# A minibinder against a strand-and-loop face of Immediate-early protein 2

This site on Immediate-early protein 2 posed a problem of mixed chemistry. Nonpolar side chains lay close to acidic and basic ones, on strands bordered by loops with exposed backbone groups. Covering such a surface displaces water, so a binder has to compensate the polar groups that it buries.

Target sequence: MTVFRVRRVVPLTAEETWRRATDWRGHAARMPLTALTAMAEGPVREGTLFTVRSALGPFGVDDPMEVVRWEPPRGGSTGRCRLEKRGRTVVGWAEIEVRSAPGPGAGPGAEVVWTEELRFLPLPRLLDGVTARVGRWIFGRALDGLLRENGPLRQNGPLRRDGLRRRGGRDG

Starting minibinder, 78 residues: SPLDLRLGRAVQIPQPTPNMLRVSVPREVADELKRFLARNAVGPSVDAPYRDKYRVYLQGNEAEVRRYIRVVEEFAAQ

Predicted structure:
Amino acid sequence: MTVFRVRRVVPLTAEETWRRATDWRGHAARMPLTALTAMAEGPVREGTLFTVRSALGPFGVDDPMEVVRWEPPRGGSTGRCRLEKRGRTVVGWAEIEVRSAPGPGAGPGAEVVWTEELRFLPLPRLLDGVTARVGRWIFGRALDGLLRENGPLRQNGPLRRDGLRRRGGRDG
Amino acid sequence: SPLDLRLGRAVQIPQPTPNMLRVSVPREVADELKRFLARNAVGPSVDAPYRDKYRVYLQGNEAEVRRYIRVVEEFAAQ
């Protein structure tokens, strides 16, 4: 079993959460040595192809994907997206679900669930569990960045801004 | 789509990207297409059914994708 799941609840509308969670360029930009290198023109829809490339030492690994389900959230409906990997090096699929959820106070809230099965074929099958754990960590960090960087999210948690305040900049 | 290629033998190339070619063919010619691709050193491919058709996905760099298109056009012209 090589499936991993990342679940987040955020103080955003379902529509804004969807926009951020399906920003393939932004995902790639937040992954190690990775970039979106090809994208079909026009709005994302069923049949859209895009490719992400990661550097592995002197070699690059292309991960071409096809959108096979594209149902943005509308009027309280759950947003659903399915990707199929279409390359021969990285195989598997991803599913993204976004739904409205109770937010803090009277504000908006949403839940995003990213479920993925992936395998890097050059690695022995013995390492499938490691691949899934690394994948979960990488995608979880990328998703957190997207949900936080371009939205109304509070700067809670890992950020220590001592240098910005000058009062504690040298003290750490 | 404005970038889709429609070729003979009902072969279609939906909007390619610089590093991925997607070829749709009627299911009855899929084995012939795969043999033709193999003879022309095209592959290996990822294959998937799509409704009443068969799709072949061919990863490559930009020059390879251009070559793959020429091979598929040759197949479709037969």

All structures and binding changes described here were computed, and none was observed experimentally. Each variant was made from the running best and compared with it. Target residues are labelled as such, and all others belong to the binder.

## The target's strands and basic loop

Q15R+R22E was computed to be strongly negative for binding against the running best, then the starting design. Loop residue Q15 had only grazed the target. R22, on strand 2, had formed a salt bridge with target E66, hydrogen-bonded to the backbone of target G47 and rested against target G47 and L49. The variant could not be placed reliably. Glutamate facing target E66 plausibly turned attraction into repulsion, although Q15R may have contributed.

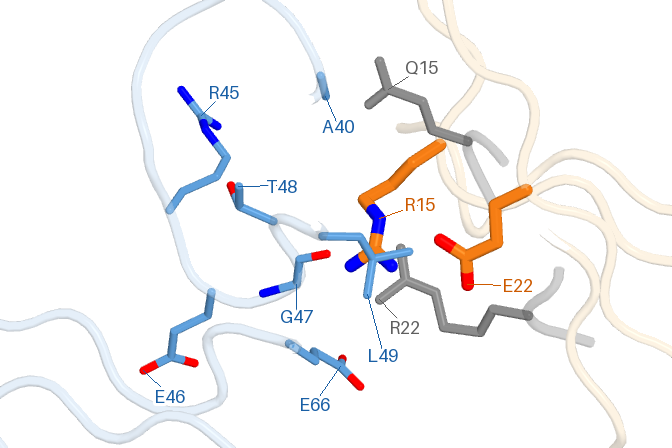
Q15R+R22E near target A40, G47, L49 and E66, with old side chains in gray, new ones in orange and target residues in blue. The close-ups each come from a single predicted structure, whose polar contacts are dashed; some don't hold up in repeat predictions, and the text doesn't count them.

The S45W+V46E variant was predicted to engage the target far less strongly than the running best did. On strand 3, V46 had lain against target R86 and G87, while S45 had no steady partner. No dependable bound arrangement emerged. An acid might seem suited to this basic loop, but the cost of burying its charge, or the bulk of tryptophan, may have outweighed any attraction.

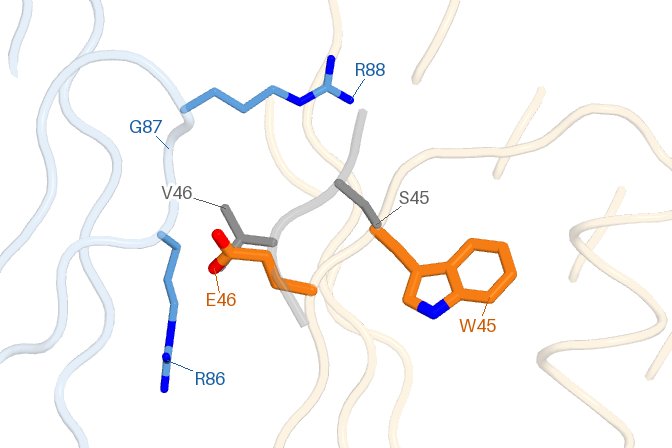
S45W+V46E beside target R86, G87 and R88.

Versus the running best, the N19I+R22G variant was expected to be much the weaker binder. Loop residue N19 had hydrogen-bonded to target T51, which an isoleucine side chain cannot do, and glycine left nothing to span the gap to target G47 and E66. The complex was too uncertain to show new contacts, and either loss could have mattered.

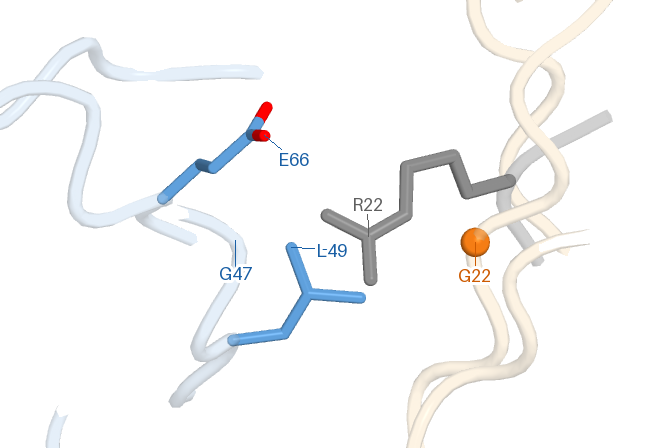
R22G with target G47, L49 and E66.

Relative to the running best, V46S strengthened the modelled association. Serine still touched target R86 but gave up valine's contact with target G87, and P44 left target R88. In exchange, S45 hydrogen-bonded to the backbone of target R86, the G43 backbone bonded to target R88, and T17 reached target A38. The smaller, unbranched side chain probably let strand 3 settle into better hydrogen-bonding geometry along the loop. V46S was carried forward.

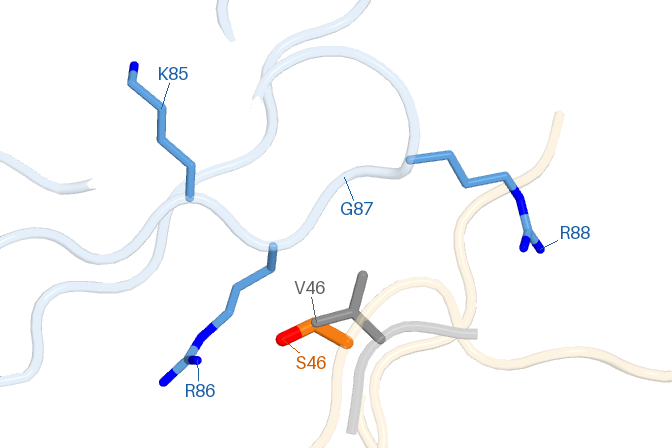
V46S beside target K85, R86, G87 and R88.

For R22M+S45G, the predicted effect on binding was highly unfavorable. Methionine kept much of arginine's length but lacked the charge and donor groups used at target E66 and G47. Glycine removed the serine that had fitted against target R86, G87 and R88, and may also have loosened strand 3. No trustworthy pose remained, and the two effects could not be separated.

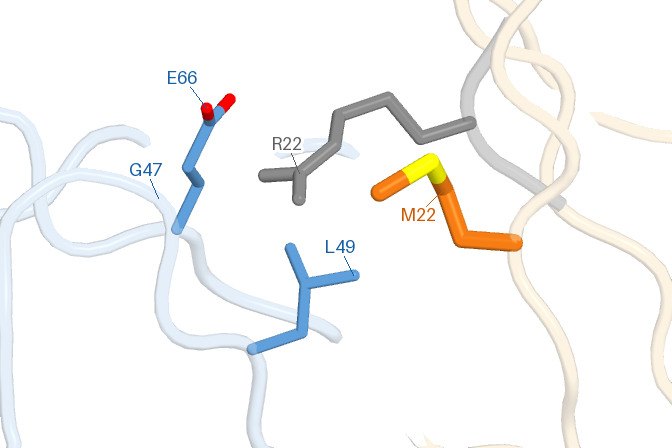
R22M with target G47, L49 and E66.

S45Q, computed against the running best, came out strongly negative for binding. Glutamine still touched target R88 but lost serine's hydrogen bond to the backbone of target R86 and its contact with target G87. Although S46 took over that bond, G43 released target R88, and T17 and P18 left target A38. The longer side chain apparently shifted the binder enough to disturb a separate part of the interface.

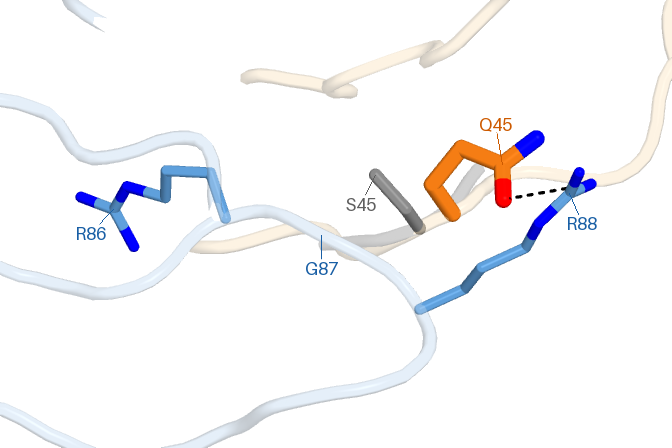
S45Q beside target R86, G87 and R88.

The R22M+Y57N variant engaged the target far less strongly in the prediction than the running best did. Y57, on strand 4, had lain against target E66 and R86 and hydrogen-bonded to both. Asparagine was probably too short to do the same, and methionine could not preserve the salt bridge of R22. Both substitutions thus took partners from target E66, and the binder's position became uncertain.

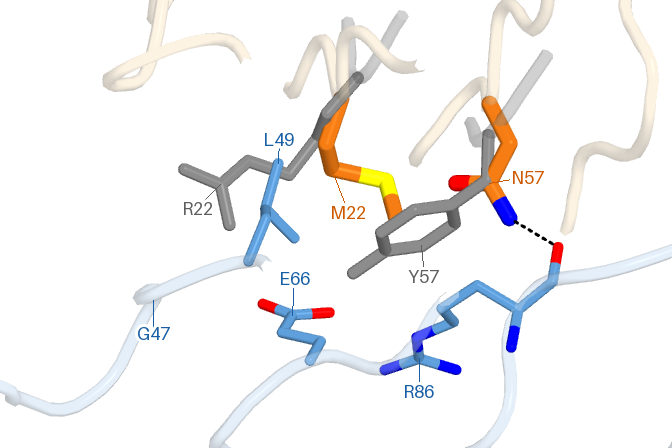
R22M+Y57N with target G47, L49, E66 and R86.

Versus the running best, S45P gave a much weaker predicted binder. Proline held none of serine's contacts with the basic loop. Once again G43 lost its bond to target R88, and T17 and P18 left target A38. Proline lacks both a hydroxyl and a backbone NH, and its ring may have distorted the strand.

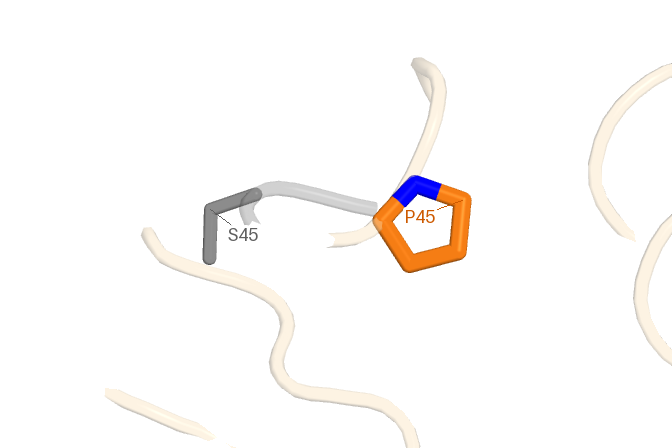
S45P, with the old binder laid onto the new pose and no target residue near enough to draw.

## The rim and the nonpolar patch

Relative to the running best, R51T+Y68T weakened the computed association. Loop residue R51 had formed a salt bridge with target E46, whereas Y68, on helix 2, had only brushed target R88. Neither threonine kept a steady contact, and P18 left target A38. The missing salt bridge seemed the likelier cause, though it was not tested alone.

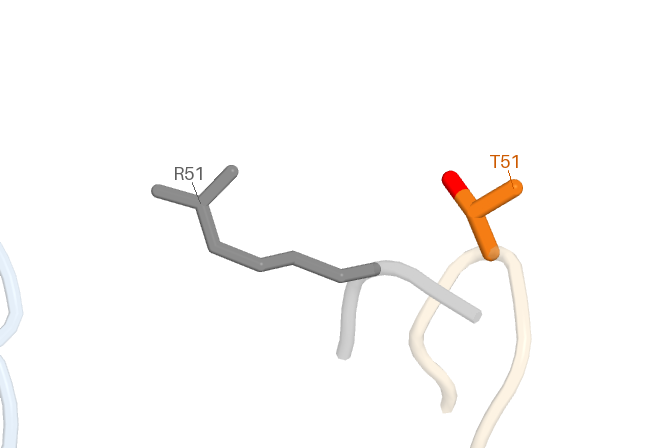
R51T, with the old binder superimposed on the new pose and no target residue within drawing range.

The predicted effect of T17I+G43R on binding was favorable. Both positions lay in loops. Threonine had touched target A38 and L49, and isoleucine extended that coverage to target M39 and A40. R43 kept the backbone hydrogen bond to target R88, while bringing a like charge near it. Y68 gained a hydrogen bond to target R88, but P18 left target A38 and R22 left target L49. Wider nonpolar burial was a plausible explanation, though neither substitution was isolated. Both were carried forward.

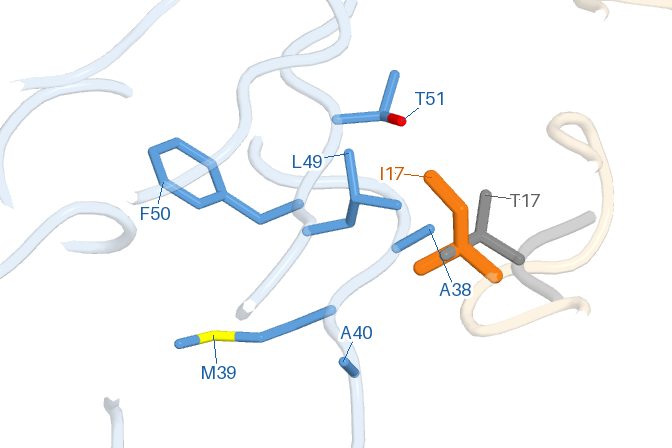
T17I among target A38, M39, A40, L49, F50 and T51.

P14E+M20L was computed against the running best and came out positive for binding. Position 14, on strand 1, had no steady target contact before or after. On strand 2, methionine had touched target P64 and R86, whereas leucine lay against target L49 and P64. I17 also reached target F50, and Y68 lost its bond to target R88. Leucine may have fitted the nonpolar patch more snugly, but an indirect effect of P14E remained possible. Both joined the running best.

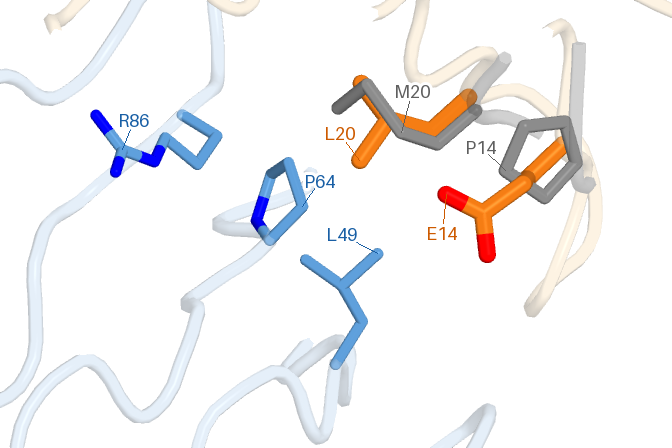
P14E+M20L with target L49, P64 and R86.

## Around target E66 and R86

The Y57V variant was predicted to engage the target far less strongly than the running best did. Tyrosine had hydrogen-bonded to target E66 and rested against target E66 and R86, but with valine no reliable complex was obtained. Valine generally suits a strand, so the loss more likely reflected the missing ring, reach and hydroxyl.

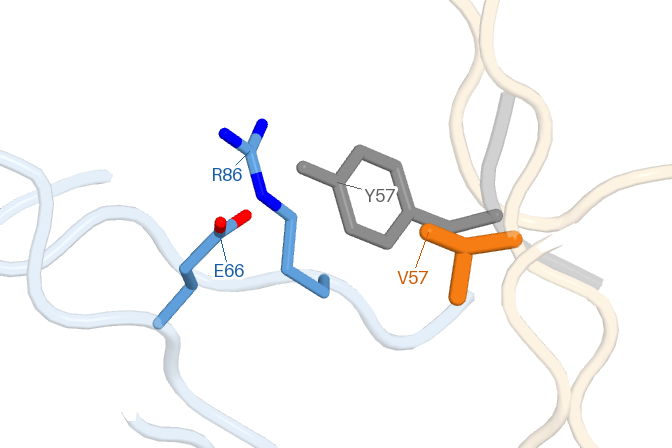
Y57V facing target E66 and R86.

Versus the running best, the P16V+S46Y variant was modelled as much the weaker binder. In the loop, valine kept proline's contact with target L49 and added target A40. Tyrosine still lay against target R86 but lost the hydrogen bond that S46 made to it in the running best. This fitted a preference for a small polar residue at position 46, although removing proline could also have made its loop floppier.

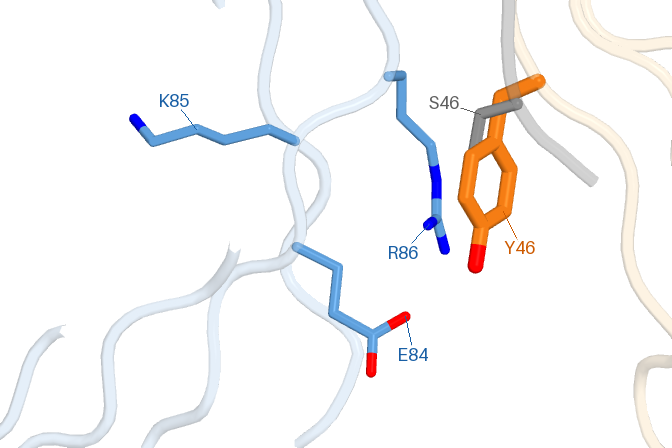
S46Y beside target E84, K85 and R86.

Relative to the running best, R55H left the predicted association about the same. Arginine on strand 4 had formed a salt bridge with target E66, which histidine scarcely reached, and R43 now sat near the like charge of target R88. That bridge appeared dispensable, perhaps because R22 and Y57 still satisfied the carboxylate. R55H was not carried forward.

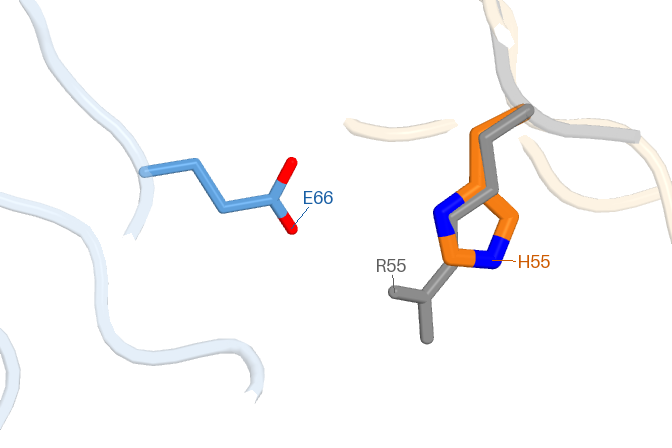
R55H facing target E66.

## The loop at position 17 and strand 4

For I17W+Q59Y, the computed effect on binding was highly unfavorable. Tryptophan covered most of isoleucine's patch but missed target A40. On strand 4, Q59 had rested against target R88 and hydrogen-bonded to its backbone. Tyrosine kept only the bond from its own backbone to that residue, while gaining a hydrogen bond to target D62 and contact with target P64, which L20 lost. Either large ring may have disrupted a close fit, despite the new contacts.

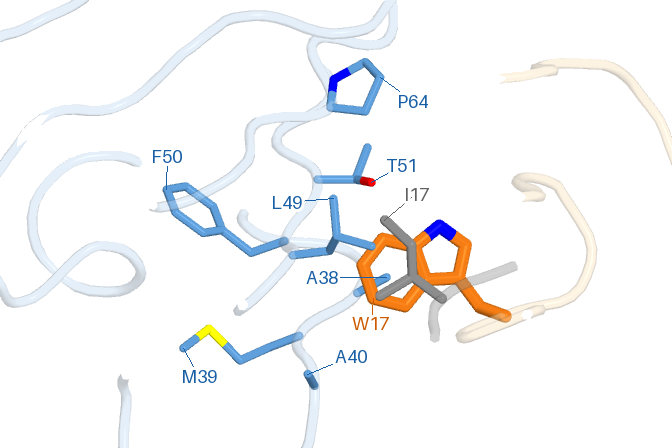
I17W among target A38, M39, A40, L49, F50 and P64.

I17Y+R22H, computed against the running best, was strongly negative for binding. Tyrosine put a larger, polar-tipped ring where isoleucine had covered the nonpolar patch. Histidine, shorter than arginine and mostly neutral, was unlikely to link target G47 and E66. No convincing pose was available to check either explanation.

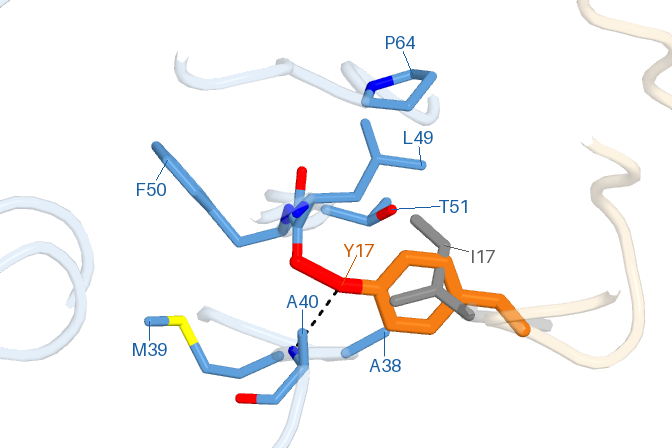
I17Y with target A38, M39, A40, L49, F50 and P64.

The S45Q+Q59T variant was expected to engage the target far less strongly than the running best did. Q45 exchanged the bond to the backbone of target R86 for one to target R88, while T59 made no lasting contact. I17 left target F50 and L20 left target P64. New contacts from R22 to target G47 and from Y50 to target E46 evidently did not compensate. S45Q had already been costly alone, so the share due to Q59T stayed unclear.

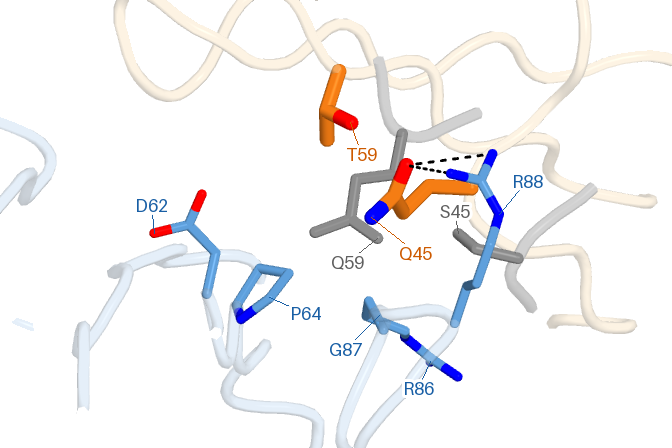
S45Q+Q59T with target D62, P64, R86, G87 and R88.

Versus the running best, the Y57Q variant was predicted to be a far weaker binder. It could not be positioned with confidence. Glutamine can donate a hydrogen bond, but it lacks the broad, rigid ring that had lain against target E66 and R86. Together with Y57V, this suggested that neither polarity nor nonpolar bulk alone replaced tyrosine.

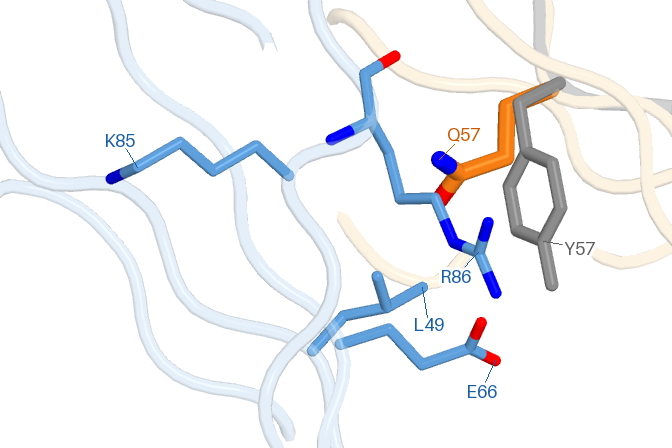
Y57Q laid onto the earlier design's pose, with target L49, E66, K85 and R86.

## The whole interface

The best design overall carried P14E+T17I+M20L+G43R+V46S. It was predicted to bind far better than the start, with a confidently modelled interface.

Final sequence: SPLDLRLGRAVQIEQPIPNLLRVSVPREVADELKRFLARNAVRPSSDAPYRDKYRVYLQGNEAEVRRYIRVVEEFAAQ

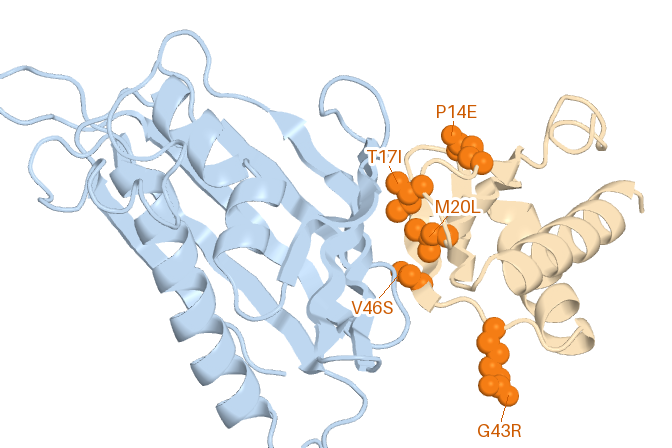
The whole final complex, with the target in pale blue, the binder in pale orange and side chains that differ from the start as orange spheres.

Around target E66, the predictions favored tyrosine at position 57 and arginine at 22, which also reached the backbone of target G47. Single substitutions supported Y57 directly, whereas R22 was only ever replaced alongside another residue, always at great cost. Salt bridges were not equally valuable: R55 tolerated histidine, while R51 opposite target E46 seemed worth keeping.

Along target R86 to R88, the predictions favored small hydrogen-bonding serines at 45 and 46, with less direct support for glutamine at 59. Over the patch around target A38, L49 and P64, they favored medium aliphatic side chains, I17 and L20, each on the evidence of paired substitutions. They argued against replacing Y57, removing the charge at 22, or putting glutamine or proline at 45, and more tentatively against large aromatic rings at 17, 45, 46 and 59.